The target is a DUF6504 domain-containing protein from Chloroflexota, possibly a single domain of it.

Target sequence: MSRFYAAGEKIAVETDEAQHPMSYIWQLQHYDVENIADHWRIDEDWWQQRLWRDYFKLTTTSGYLVLIYHDLVADNWYLQRVYD

Starting nanobody, numbered sequentially along the chain: QVQLQESGGGLVQAGGSLRLSCAASGNNFSNYHFGWYRQAPGKERELVASISTRGLTFYADSVKGRFTISRDNAKNTVYLQMNSLKPEDTAVYYCAAILRKKGVPLNLLPEGMDYWGQGTQVTVSS

All structures and binding effects described here are predicted by computation, and none has been measured in a laboratory.

## Mutant 1: G103→T/L108→F

What does G103→T/L108→F do in the binder's CDR3 loop? The starting design has no reliable placement on the target, so neither original residue has known contacts.

Result: The pair is computed to be unfavorable, and the starting design stays. The mutant cannot be placed reliably either, so contacts offer no explanation.

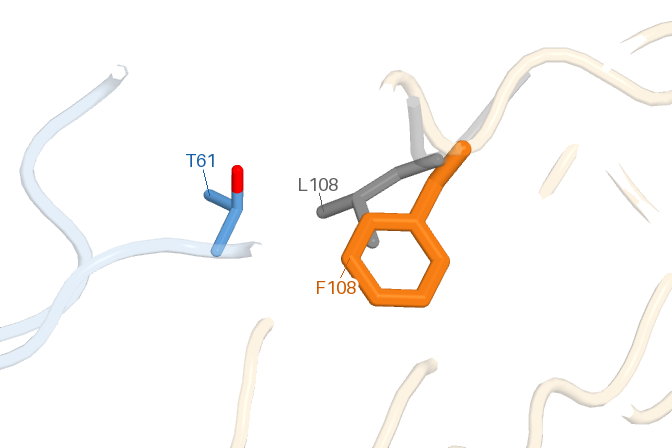
L108→F near target T61, with the old binder laid onto the new pose; old side chains are gray, new ones orange and target residues blue. Each close-up shows one of several predicted models, with close polar atoms joined by dashes; the description keeps to bonds found in a majority of the models.

## Mutant 2: P105→V

How does the starting design respond to P105→V, also in CDR3? The proline's contacts are likewise unknown.

Result: This substitution is computed to be favorable and is kept. The binder now has a credible position, with V105 against target Q29 and Y31. Valine offers a nonpolar surface and, unlike proline, suits an extended backbone, which may help the loop lie along the target's strand.

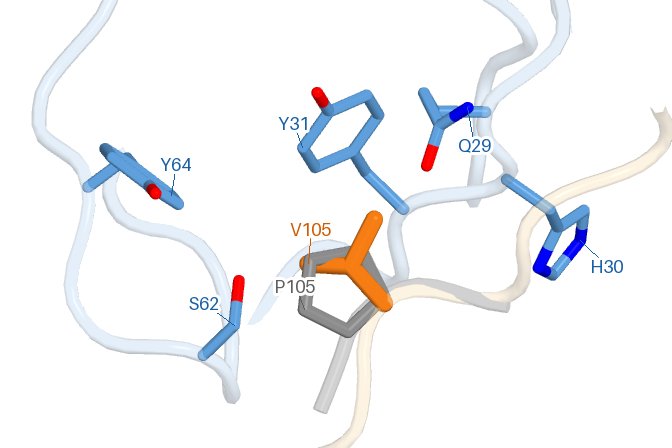
P105→V with target Q29, H30, Y31, S62 and Y64.

## Mutant 3: V105→S

What if V105→S puts a small polar residue at the same spot? The binder's valine rests on target Q29 and Y31.

Result: Serine is computed to be unfavorable, and the binding arrangement becomes uncertain again. Removing proline is apparently not enough: valine's branched, nonpolar side chain seems to matter too. V105 stays.

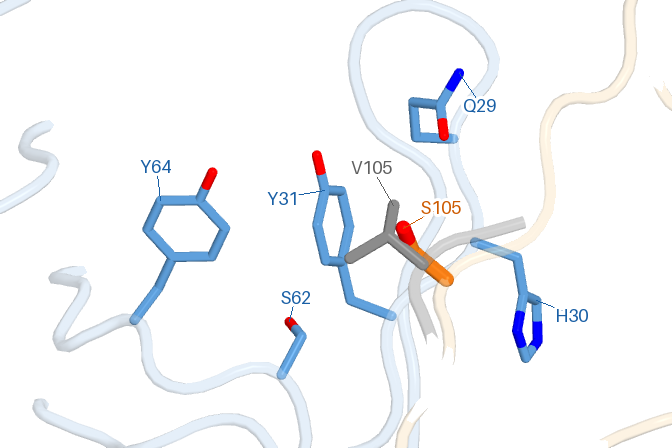
V105→S with target Q29, H30, Y31, S62 and Y64.

## Mutant 4: N107→M

How does N107→M fare? This CDR3 asparagine lies against target Q29 and forms a hydrogen bond with it.

Result: The change is computed to be unfavorable and is dropped. Methionine only grazes target L28 and Q29, so it probably gives up a polar contact for little packing in return. New contacts from binder R54 to target M22 and binder L106 to target H30 do not compensate.

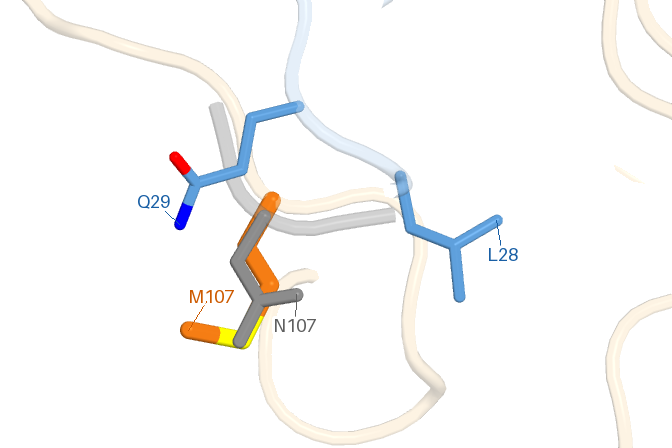
N107→M with target L28 and Q29.

## Mutant 5: R54→P

What happens with R54→P in CDR2? The binder's arginine leans against target E14.

Result: The effect is computed to be neutral, and R54 stays. Proline still touches E14. Elsewhere, binder L56 and L106 gain contacts with target S23 and H30, while binder H33 and N107 lose theirs with target H30 and Q29. These shifts may cancel, and a positive charge here does not seem essential at this stage.

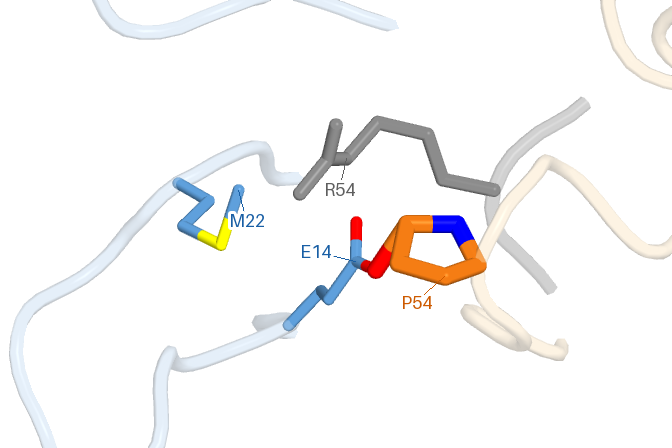
R54→P with target E14 and M22.

## Mutant 6: L109→R

What comes of adding a charge to CDR3 with L109→R? The binder's leucine sits against target L28.

Result: Arginine is computed to be favorable and joins V105 in the best design so far. It keeps the L28 contact and hydrogen-bonds to the backbone of target Q27, although binder N107 lets go of target Q29. The new bond may help, or a polar side chain may simply suit this position better.

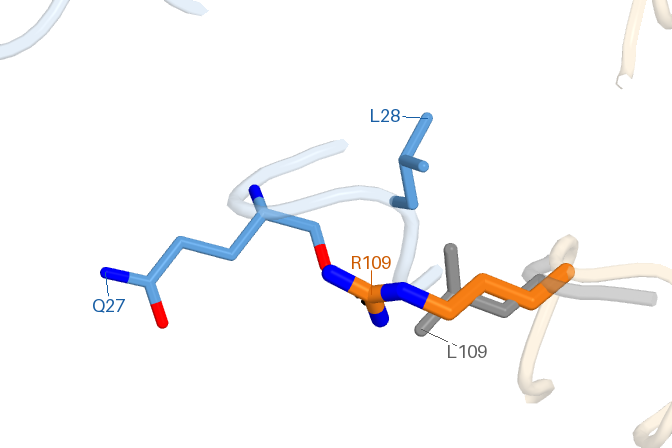
L109→R with target Q27 and L28.

## Mutant 7: R54→F/R109→G

How does R54→F/R109→G affect the design? In the current model, binder R54 touches target E14 and M22 and forms a salt bridge with E14. Binder R109 contacts target L28 and the Q27 backbone.

Result: Together they are computed to be strongly unfavorable, with no dependable placement on the target. Both arginines stay. Lost polar contacts, phenylalanine's bulk or glycine's flexibility could be responsible, and this mutant cannot separate them.

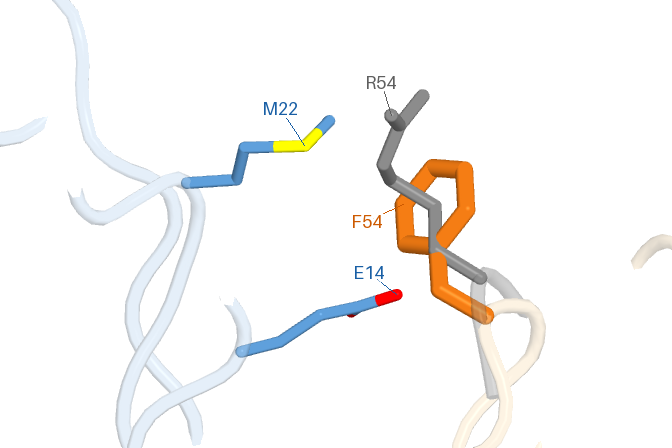
R54→F, one of the two substitutions, with target E14 and M22.

## Mutant 8: R100→F/L106→F

What do two aromatic rings in CDR3, R100→F/L106→F, bring? Binder R100 forms a salt bridge with target D32, and binder L106 shares a backbone-to-backbone hydrogen bond with target H30.

Result: The combination is computed to be unfavorable and is not kept. F106 preserves the backbone bond, while F100 touches D32 but cannot pair with its charge. Losing the salt bridge is a plausible cause, though neither substitution is tested alone.

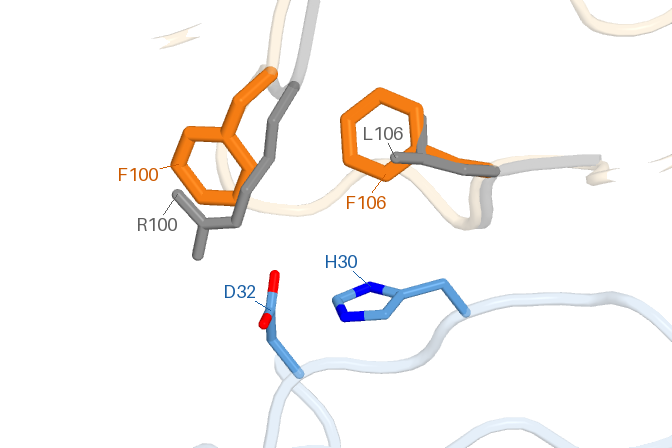
R100→F/L106→F with target H30 and D32.

## Mutant 9: L108→V

What about shortening a side chain with L108→V? The binder's leucine nestles against target I25 and L28, and its backbone hydrogen-bonds to that of L28.

Result: This small chemical change is computed to be strongly unfavorable, and the complex can no longer be modelled with confidence. Valine is shorter and branches closer to the backbone, so it may fail to reach both nonpolar partners. L108 stays.

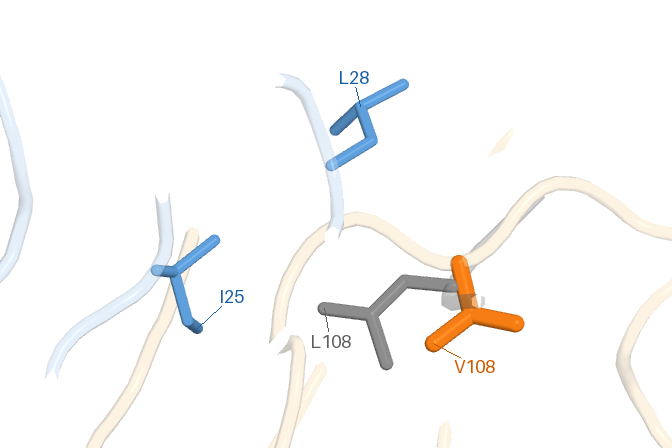
L108→V with target I25 and L28, the mutant laid onto the earlier design's pose.

## Mutant 10: S50→Y/F58→Y

How do two tyrosines in CDR2, S50→Y/F58→Y, perform? Binder S50 only brushes target I25, while binder F58 lies against target I25 and L28.

Result: The pair is computed to be favorable, and both are carried forward. Y50 contacts I25 and target H30 and hydrogen-bonds to H30, while Y58 keeps the phenylalanine's partners. Binder L56 trades target Y24 for H30, and binder H33 and G103 lose contacts with target H30 and T61. The larger ring at 50 may fill empty space, but the gain can only be credited to the pair.

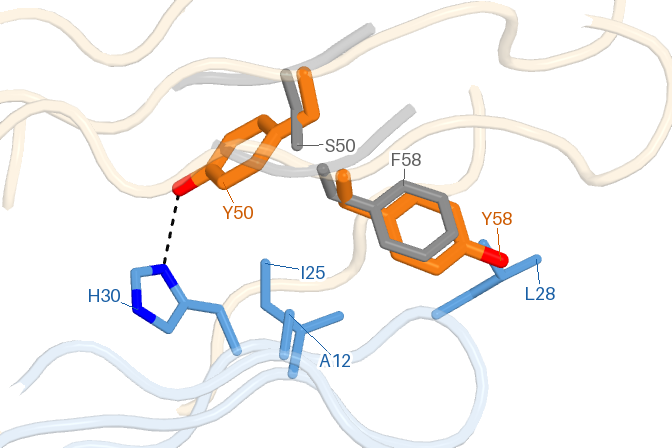
S50→Y/F58→Y with target A12, I25, L28 and H30.

## Mutant 11: L108→P

What does L108→P do? The binder's leucine still touches target I25 and L28 and keeps its backbone bond with L28.

Result: Proline is computed to be strongly unfavorable, leaving no trustworthy binding arrangement. Like valine, it lacks leucine's reach. It also constrains the backbone and has no amide hydrogen, which could disturb the pairing with the target. L108 is retained.

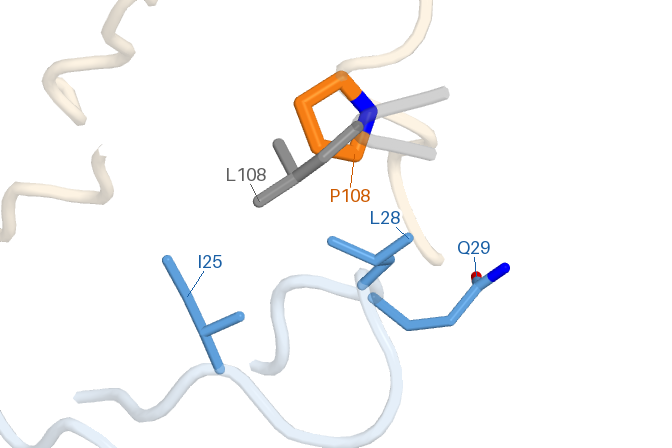
L108→P with target I25, L28 and Q29.

## Mutant 12: R109→N

What changes with the shorter, uncharged side chain of R109→N? In the current model, binder R109 rests on target L28 without the Q27 hydrogen bond.

Result: The swap is computed to be neutral, so R109 stays. Asparagine hardly reaches L28, suggesting that neither the charge nor close packing is essential. Polarity, which both residues have and the original leucine lacks, may be what counts.

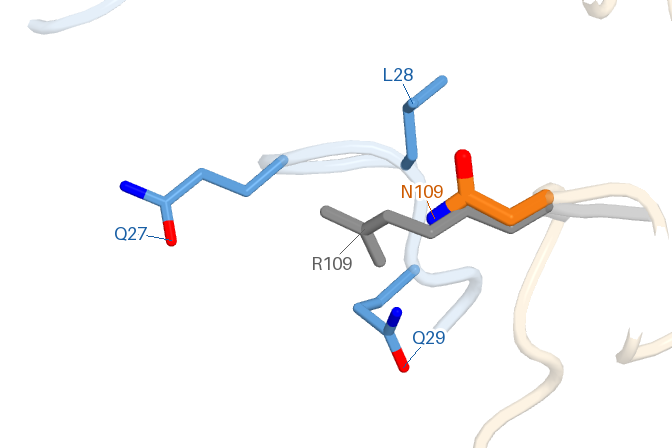
R109→N with target Q27, L28 and Q29.

## Mutant 13: L56→F

How does a larger nonpolar residue in CDR2, L56→F, behave? The binder's leucine touches target A12, V13, E14, I25 and H30.

Result: Phenylalanine is computed to be favorable and enters the best design so far. It has the same partners, but its broad, flat ring probably covers them more fully. Binder Y58 also gains a contact with target A12, and binder R109 regains its bond to the target's Q27 backbone.

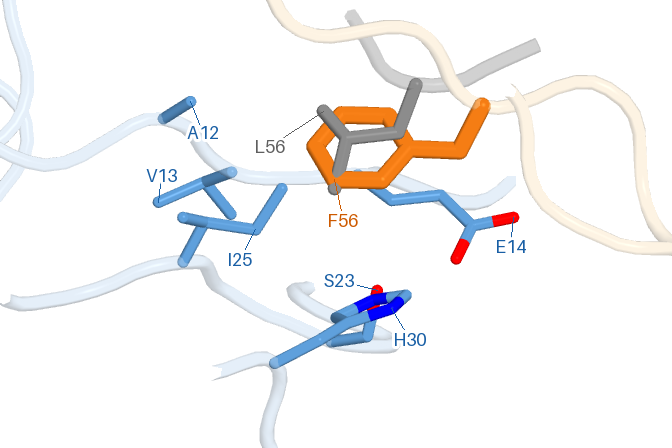
L56→F with target A12, V13, E14, S23, I25 and H30.

## Mutant 14: F56→N

What if F56→N makes that position small and polar? The binder's ring spans target A12, V13, E14, I25 and H30.

Result: Asparagine is computed to be strongly unfavorable, and F56 stays. Of those partners, N56 keeps only E14. Neighboring binder Y50 and Y58 also lose packing against target H30 and A12, while CDR3 both gains and loses contacts. The patch appears to need a sizable nonpolar side chain, which may also steady the rings around it.

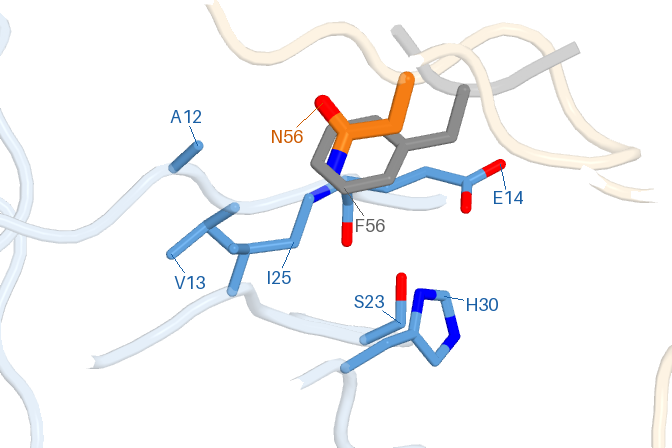
F56→N with target A12, V13, E14, S23, I25 and H30.

## Mutant 15: Y50→F

What is the effect of removing a hydroxyl with Y50→F? The binder's tyrosine contacts target I25 and H30 and hydrogen-bonds to H30.

Result: Removing it is computed to be neutral, and Y50 stays. F50 keeps I25 but loses H30, and a few other contacts shift. The hydrogen bond therefore seems dispensable, and any benefit at this position more likely comes from the ring against I25.

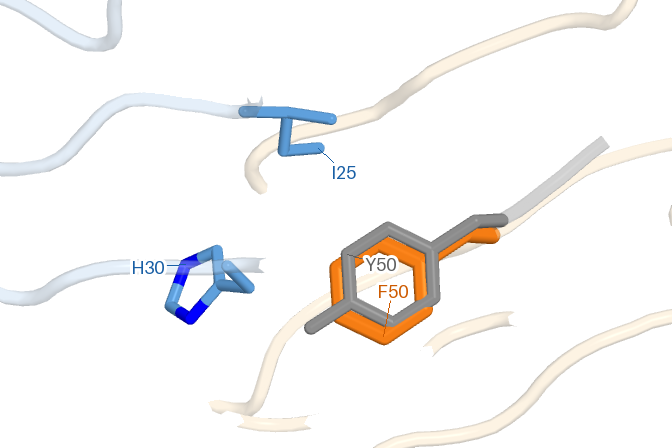
Y50→F with target I25 and H30.

## Mutant 16: L106→N

How does L106→N play out? This CDR3 leucine holds target H30 through a hydrogen bond between their backbones.

Result: Here the outcome is computed to be neutral, so L106 stays. N106 makes the same bond, which probably explains the tolerance, since a backbone contact needs no particular side chain. Meanwhile, binder R100 regains a salt bridge with target D32, and binder R54 shifts its packing from target E14 to M22.

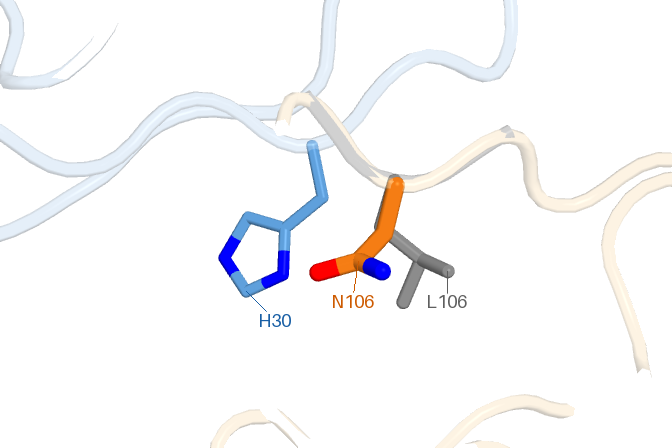
L106→N with target H30.

## Mutant 17: F56→Y

What does adding a hydroxyl with F56→Y do? The binder's phenylalanine covers target A12, V13, E14, I25 and H30.

Result: Tyrosine is computed to be unfavorable, and F56 stays. Y56 keeps A12, V13 and E14 and hydrogen-bonds to the V13 backbone, but loses I25 and H30. Accommodating the hydroxyl may draw the ring away from those two residues, at a cost the new bond does not repay.

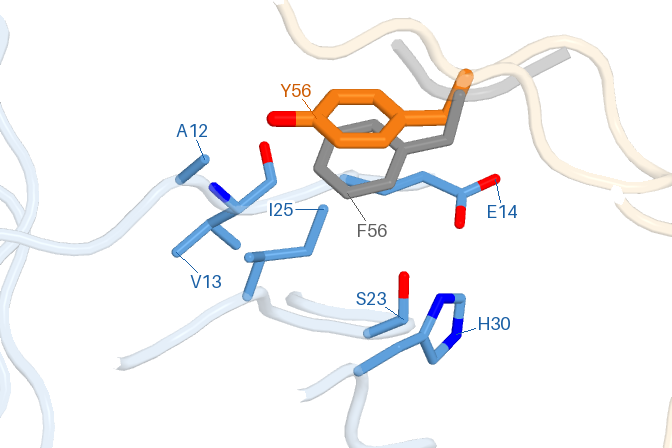
F56→Y with target A12, V13, E14, S23, I25 and H30.

## What this target wants

The best design overall is mutant 13, which carries S50→Y/L56→F/F58→Y/P105→V/L109→R. It is computed to be far more favorable than the start, and its interface is predicted with confidence.

Final sequence: QVQLQESGGGLVQAGGSLRLSCAASGNNFSNYHFGWYRQAPGKERELVAYISTRGFTYYADSVKGRFTISRDNAKNTVYLQMNSLKPEDTAVYYCAAILRKKGVVLNLRPEGMDYWGQGTQVTVSS

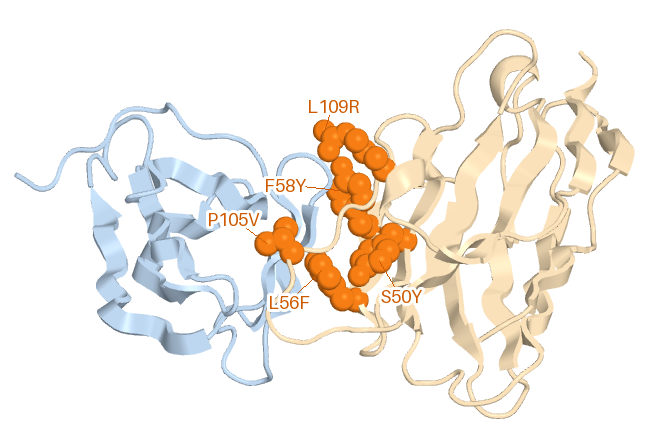
The final complex, with the target pale blue, the binder pale orange and side chains that differ from the start as orange spheres.

The predictions favor nonpolar cover for the target surface formed by A12, V13, I25, L28 and H30. In the binder's CDR2, that means phenylalanine at 56, flanked by aromatic rings at 50 and 58. Tyrosine and phenylalanine do about equally well at 50, while the tyrosine at 58 is never tested alone. Binder R54 forms salt bridges with target E14 and D32 in the final model, although proline is tolerated there in an earlier design.

In CDR3, the predictions favor valine at 105 against target Q29 and Y31, and leucine at 108 against target I25 and L28. Binder residues 106 and 108 also pair with the target's backbone at H30 and L28. Position 106 accepts leucine or asparagine, and 109 seems to prefer a polar residue, either arginine or asparagine.

The computed results argue against asparagine or tyrosine at binder position 56, serine or proline at 105, methionine at 107, and valine or proline at 108. They also disfavor each tested pair that removes an arginine. Overall, the predictions favor well-fitted nonpolar side chains and intact backbone pairing over extra side-chain hydrogen bonds.